# Reshaping a nanobody against thymidylate synthase

The target was thymidylate synthase from Cytophagales, possibly a single domain of it.

Target sequence: MSSPENIKYQLSPRLVASDVAGETVILDYEAGKYFGLEGVGGFVWSLIQKKGPVSLADLCGEVMVEYDVDEGTCMDDLQALMTNLKENGLIEVSS

Starting nanobody, numbered sequentially along the chain: EVQLVESGGGVVQPGGSLRLSCVASRIPVRTHIIAWYRQTPGNQRDWLATILALDLRNYADSVKGRFTVSRDNAKNTVYLQMNSLRPEDTALYYCRDLNTGYWGQGTLVTVSS

Folding the sequences together gives this model.
């Protein structure tokens, strides 16, 4: 059984993303979907873009350097974000 | 019981703006997935926008660039900012908590000159 600590995430291929007025705008032309992220979520997206594949623990460590958040809240929020991104086809678990 | 109360609807001219509010009770909007829908008579509710974890936001093609969803955790409120409104945006607008399935009662938006 895989451990949550061993799971690494990377961006799905063929997405188009850009920064518009401090918001990350993500287009999925095949699904006709449009997504936005800013603040902590936008920062996390950029980390995955630059450093993927990355683990949840690595992401949390980077977030806590930039933001005043305790580790428990950070891990819970990041786990929820990864789940939502994966369910919407924006990230993949690295094989 | 979960309660969602929409407000901010009204009559506005084409090109105008409105901000709708969805005030939640008995659930925290911070950690719930909240979505906006709209409905015209005789039709299904159309999904418009969703706000997810860490304010990940997702929009239908029909409203991208014009509508923005956001939340204020201190007020336990989710907003829908609607800009560049068109007559086709006339509808009853609902918020829904996707974690519980509960709907608000709706707020009416009418766009006409």
């Amino acid at each position: 059984m895989s451990s949550p600590e061993n799971i690494k995430y990377q961006l799905s291929p063929r997405l188009v993303a850009s920064d518009v007025a401090g918001e990350t705008v993500i287009l999925d032309y095949e699904a006709g979907k449009y997504f936005g992220l800013e603040g902590v979520g936008g920062f996390v997206w950029s980390l995955i873009q630059k450093k993927g594949p990355v683990s949840l623990a690595d992401l949390c460590g980077e977030v806590m350097v930039e933001y005043d958040v305790d580790e428990g809240t950070c891990m819970d929020d990041l786990q929820a974000l990864m789940t939502n991104l994966k369910e919407n086809g924006l990230i993949e678990v690295s094989s | 019981e979960v309660q969602l109360v929409e407000s901010g609807g009204g009559v506005v001219q084409p090109g105008g703006s409105l901000r709708l509010s969805c005030v939640a009770s008995r659930i925290p909007v911070r950690t719930h997935i909240i979505a906006w829908y709209r409905q015209t008579p005789g039709n299904q509710r159309d999904w418009l926008a969703t706000i997810l974890a860490l304010d990940l936001r997702n929009y239908a093609d029909s409203v991208k660039g014009r509508f923005t969803v956001s939340r204020d955790n201190a007020k336990n409120t989710v907003y829908l900012q609607m800009n560049s409104l068109r007559p086709e945006d006339t509808a009853l607008y609902y918020c829904r908590d996707l974690n519980t399935g509960y709907w608000g009662q709706g707020t009416l938006v009418t766009v006409s000159s």

All structures were computed, and the effect of each replacement was inferred from the predicted interface rather than measured.

## The CDR2 tip and its flanks

Swapped into the starting sequence, A53T and L54I were together predicted to impair binding severely. In the binder's CDR2, A53 had rested on target A80 and L81 and hydrogen-bonded through its backbone to target N84, while L54 lay against target V40, D77 and L81. The variant could not be placed reliably on the target. Both new side chains branch close to the backbone, which may have crowded this helical surface, but their effects could not be separated.

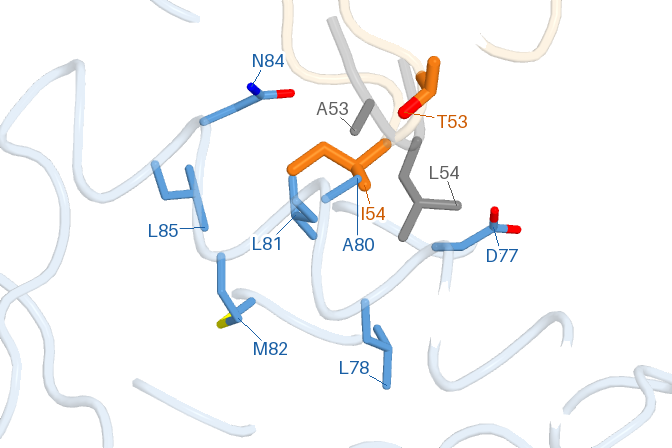
A53T and L54I, with the variant laid onto the earlier pose near target D77, A80, L81 and N84; old side chains are gray, new ones orange and target residues blue. In every panel, a dashed line is a polar contact in that particular model; the text goes by what most predictions agree on, which may be fewer bonds.

As a result of I33P in CDR1 and Y59L in CDR2, predicted affinity increased. Binder position 33 only grazed target N84 before and after, and position 59 likewise stayed at the fringe of target Y34. Proline can stiffen a loop, but the contacts did not explain the gain. Both replacements entered the parent sequence, the best design so far and the basis for the next variant.

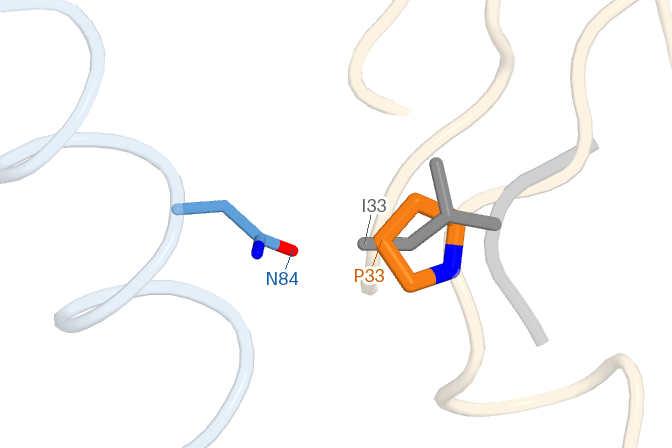
I33P beside target N84.

The variant with A53L and L54I appeared to have a far lower predicted affinity than the parent sequence. The contacts of binder A53 and L54 around target L81 gave way to an uncertain pose. Leucine is nonpolar like alanine but needs much more room, so crowding was plausible, although L54I could also have been responsible.

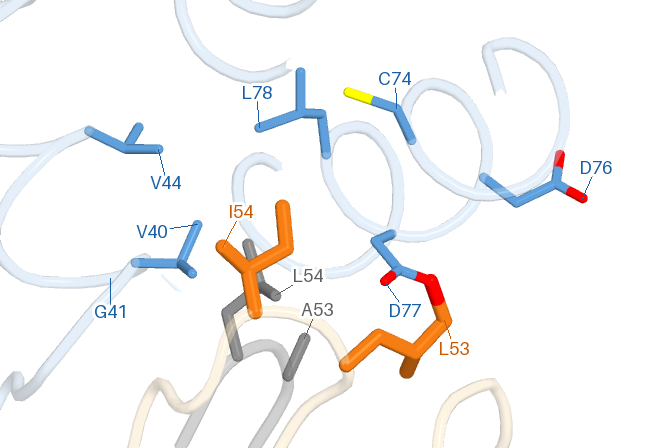
A53L and L54I near target V40, G41, D77 and L78.

L54W alone was likely to be highly detrimental to binding, according to the model. Leucine had fitted against target V40, D77 and L81, whereas tryptophan yielded no dependable binding arrangement. Its broad, rigid rings were probably too large for the site, suggesting that shape mattered here as well as hydrophobicity.

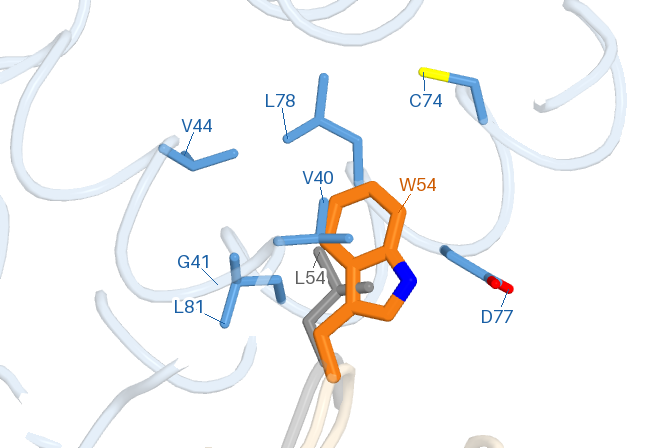
L54W near target V40, D77, L78 and L81.

For A53I, the predicted outcome was a large loss of affinity. Alanine's methyl group had sat against target A80 and L81, with its backbone close enough to bond to target N84. With isoleucine, the pose became unreliable. Enlarging position 53 was thus damaging even with L54 intact, probably because a bigger side chain held the loop away from the helix. The parent sequence still carried only I33P and Y59L.

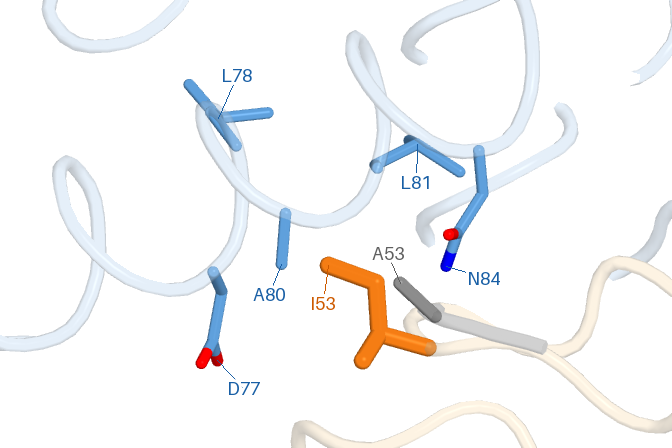
A53I near target A80, L81 and N84.

## Between the target's helices and strands

Introduced into the parent sequence, L52M boosted predicted binding. Leucine at this CDR2 position had touched target N84, and methionine kept that contact while also reaching target F35. Its longer, flexible, unbranched side chain may have suited the gap between the helix and the aromatic ring on the strand. L52M was carried forward.

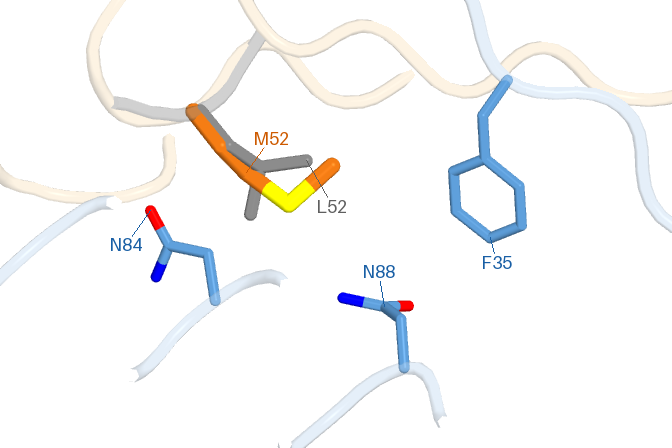
L52M with target F35, N84 and N88.

With L54I and N58R, predicted affinity fell steeply. Binder L54 had occupied its site at target V40, D77 and L81, while N58 in CDR2 lay on target F35 and hydrogen-bonded to the backbone of target Y34. The variant had no well-defined pose. L54I had now appeared in several heavy losses, but always with a partner, and here the long, charged arginine could also have interfered.

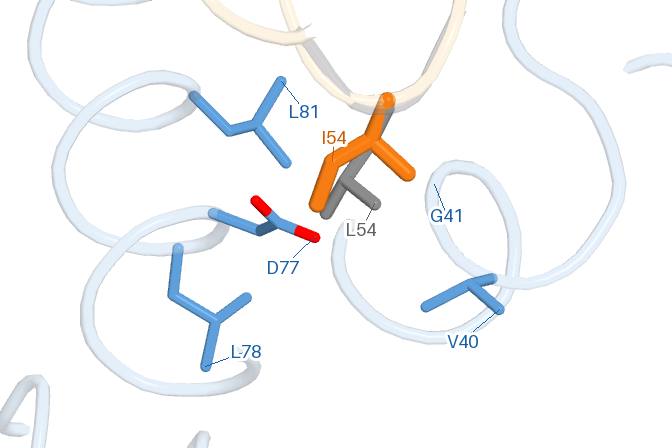
L54I near target V40, D77 and L81.

The variant combining T31N and L98N seemed to have a higher predicted affinity than the parent sequence. In CDR1, T31 had rested on target A80. Asparagine preserved that contact and added a hydrogen bond to target D77, whose carboxylate is a natural partner for an amide donor. Binder R57 also settled against target G36. Position 98 in CDR3 had no consistent target contact with either side chain. The new bond was a plausible explanation, but neither replacement was tested alone, and both were kept.

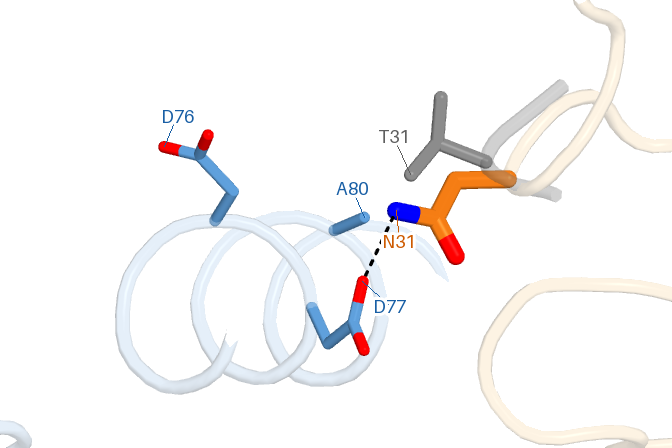
T31N beside target D76, D77 and A80.

N58A was expected to benefit binding relative to the parent sequence. Alanine still lay on target F35, and the main changes occurred around it. Binder L59 now rested on target Y34 and formed a backbone-to-backbone hydrogen bond with it, and framework W47 met target K33. Meanwhile, binder M52 lost its contact with target F35, and R57 no longer pressed against target G36. The smaller side chain may have let this stretch of CDR2 settle closer to the target's strand. N58A joined the parent sequence.

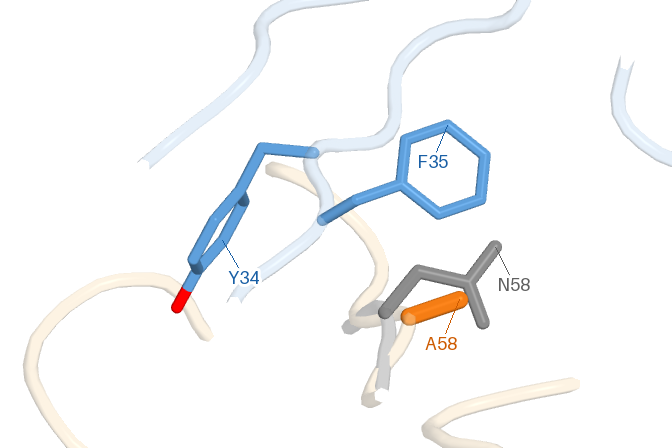
N58A beside target Y34 and F35.

## The helical face around target D77 and N84

For N31V with L54R, the model predicted a major loss of affinity. Binder N31 had hydrogen-bonded to target D77 and touched target A80, and L54 had covered target V40, D77 and L81. No trustworthy pose emerged for the variant. Valine lacks a side-chain hydrogen-bond donor, and arginine brought charge to a partly nonpolar site, so either might have contributed.

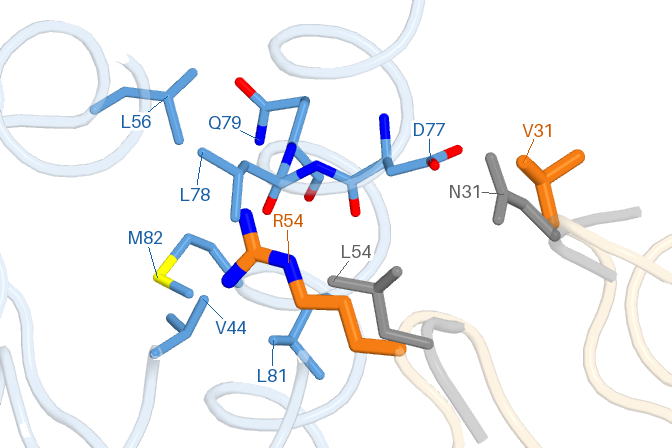
N31V and L54R, with the variant laid onto the earlier pose near target D77, L78 and L81.

Placed in the parent sequence, M52N weakened predicted binding. Asparagine touched target N84 just as methionine had, but binder R57 stopped nestling against target E38, and framework D61 lost its contact with target K33. Since methionine had outperformed both leucine and asparagine, a long, flexible, nonpolar side chain may have best supported the loop's position. M52 was retained.

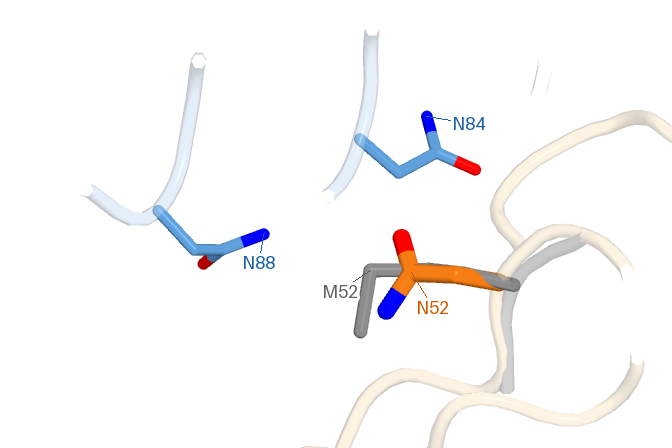
M52N beside target N84 and N88.

## CDR2 from its tip to the strand edge

Following L54F and R57F, predicted affinity dropped sharply. F54 kept leucine's contacts with target V40, D77 and L81 and extended to target G41 and L78. F57 kept the backbone hydrogen bond to target G36 and lay against target E23, Y34 and G36, but arginine's salt bridges to target E23 and E38 were gone. Binder D61 also left target K33. Broader contact evidently did not ensure a better interface: the lost charge pairing, the bulk at position 54, or both may have outweighed it.

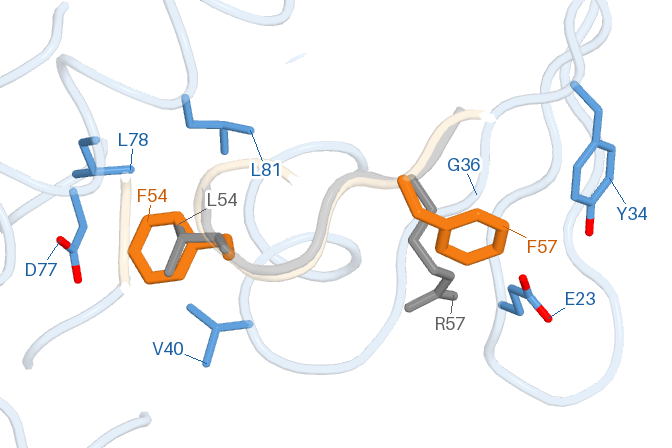
L54F and R57F among target E23, Y34, G36, V40, D77 and L81.

Compared with the parent sequence, the variant with A53I and L59R showed a much lower predicted affinity. Position 53 moved from target A80, L81 and N84 to target T73 and D77, with its backbone now bonding to the latter. Position 59 left target Y34 to form a salt bridge with target E23 and a backbone bond with target G36, partners that R57 had used in the parent sequence. Binder N31 lost target D77 and A80, and binder L56 lost target F35. The binder appeared to have slid out of register, consistent with the earlier cost of A53I alone, though L59R may have contributed.

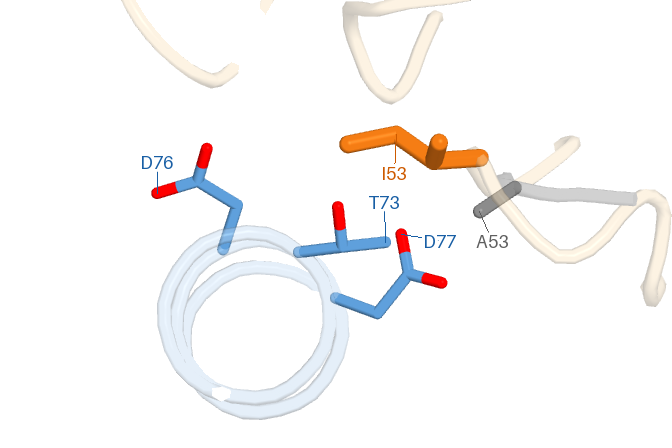
A53I, with the old binder laid onto the new pose near target T73, D76 and D77.

P33S with L59G was predicted to be roughly neutral for binding. Serine gave up proline's faint touch on target N84. Glycine no longer lay against target Y34 as leucine had, but preserved the backbone hydrogen bond to it. This suggested that the main chain mattered more than the side chain at position 59, although opposing effects could have cancelled. The parent sequence was left unchanged.

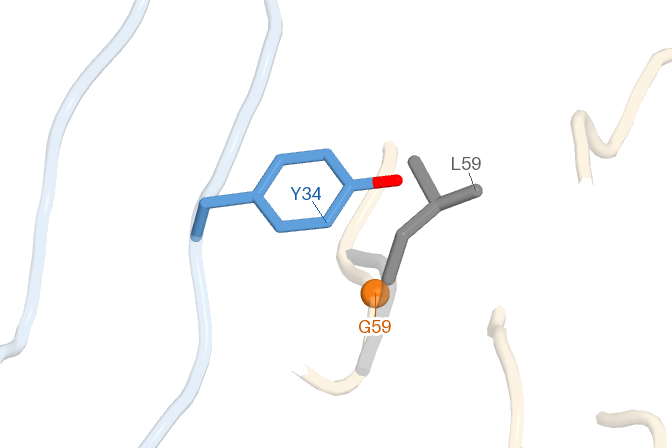
L59G beside target Y34.

For L56Y, the computed result was a substantial loss of affinity. This CDR2 leucine had sat among target F35, L37, L81, N84 and L85, bridging strand and helix. Tyrosine kept target L37, L81 and L85, reached target G41 and W45, and hydrogen-bonded to the backbone of that glycine, but it lost target F35 and N84. Binder M52 regained target F35, while D61 lost target K33. The longer, polar-tipped ring probably fitted this largely hydrophobic pocket less well, despite its new bond.

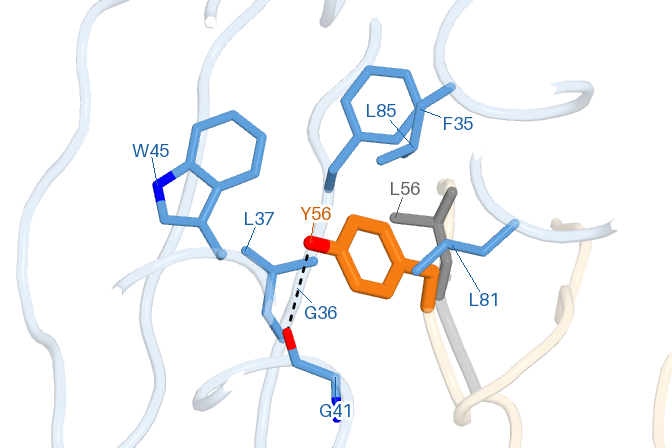
L56Y among target F35, L37, G41, W45, L81 and L85.

Swapped into the parent sequence on its own, L54R greatly impaired predicted binding. Leucine's contacts with target V40, D77 and L81 gave way to a pose too uncertain to interpret, so this replacement was harmful even without N31V. The nearby acidic target D77 might have seemed an inviting partner for arginine, but the site appeared to need a compact, nonpolar shape.

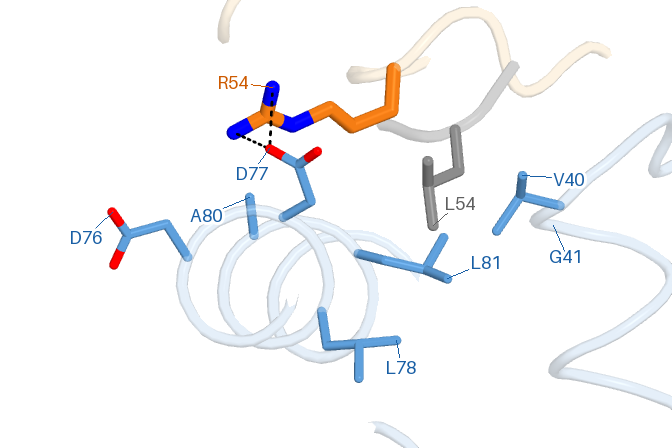
L54R near target V40, D77, L78 and L81.

## What the target wanted from a binder

The best design carried T31N, I33P, L52M, N58A, Y59L and L98N. It had a confidently modelled interface and was predicted to bind far better than the starting nanobody.

Final sequence: EVQLVESGGGVVQPGGSLRLSCVASRIPVRNHPIAWYRQTPGNQRDWLATIMALDLRALADSVKGRFTVSRDNAKNTVYLQMNSLRPEDTALYYCRDNNTGYWGQGTLVTVSS

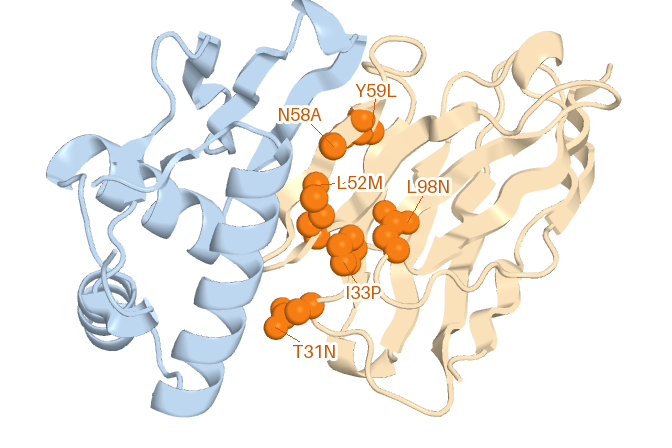
The whole final complex, with the target pale blue, the binder pale orange and side chains that differ from the start as orange spheres.

The predictions favored leaving the core of CDR2 intact: a tiny A53 against target A80 and L81, L54 against target V40, D77 and L81, and L56 in the pocket lined by target F35, L37, L81 and L85. Beside this core, they preferred flexible, nonpolar methionine at binder position 52 and small alanine at 58.

Around the core, the favored design matched the target's acidic residues with charged or polar partners. Binder R57 paired with target E23 and E38, while R30 and N31 engaged target D77, although none of these was tested in isolation. The backbones of binder R57, L59 and D61 bonded to target G36, Y34 and G32, respectively, with framework W47 and K64 resting on target K33 and Y34. The side chains at binder positions 33 and 59 seemed less critical.

The predictions argued against extra bulk at binder position 53, large rings or positive charge at 54, tyrosine at 56 and asparagine at 52. Isoleucine at 54 and phenylalanine at 57 remained suspect, though each appeared only alongside another replacement. Overall, they favored a closely fitting loop with its backbone bonds in register over larger side chains that merely touched more of the target.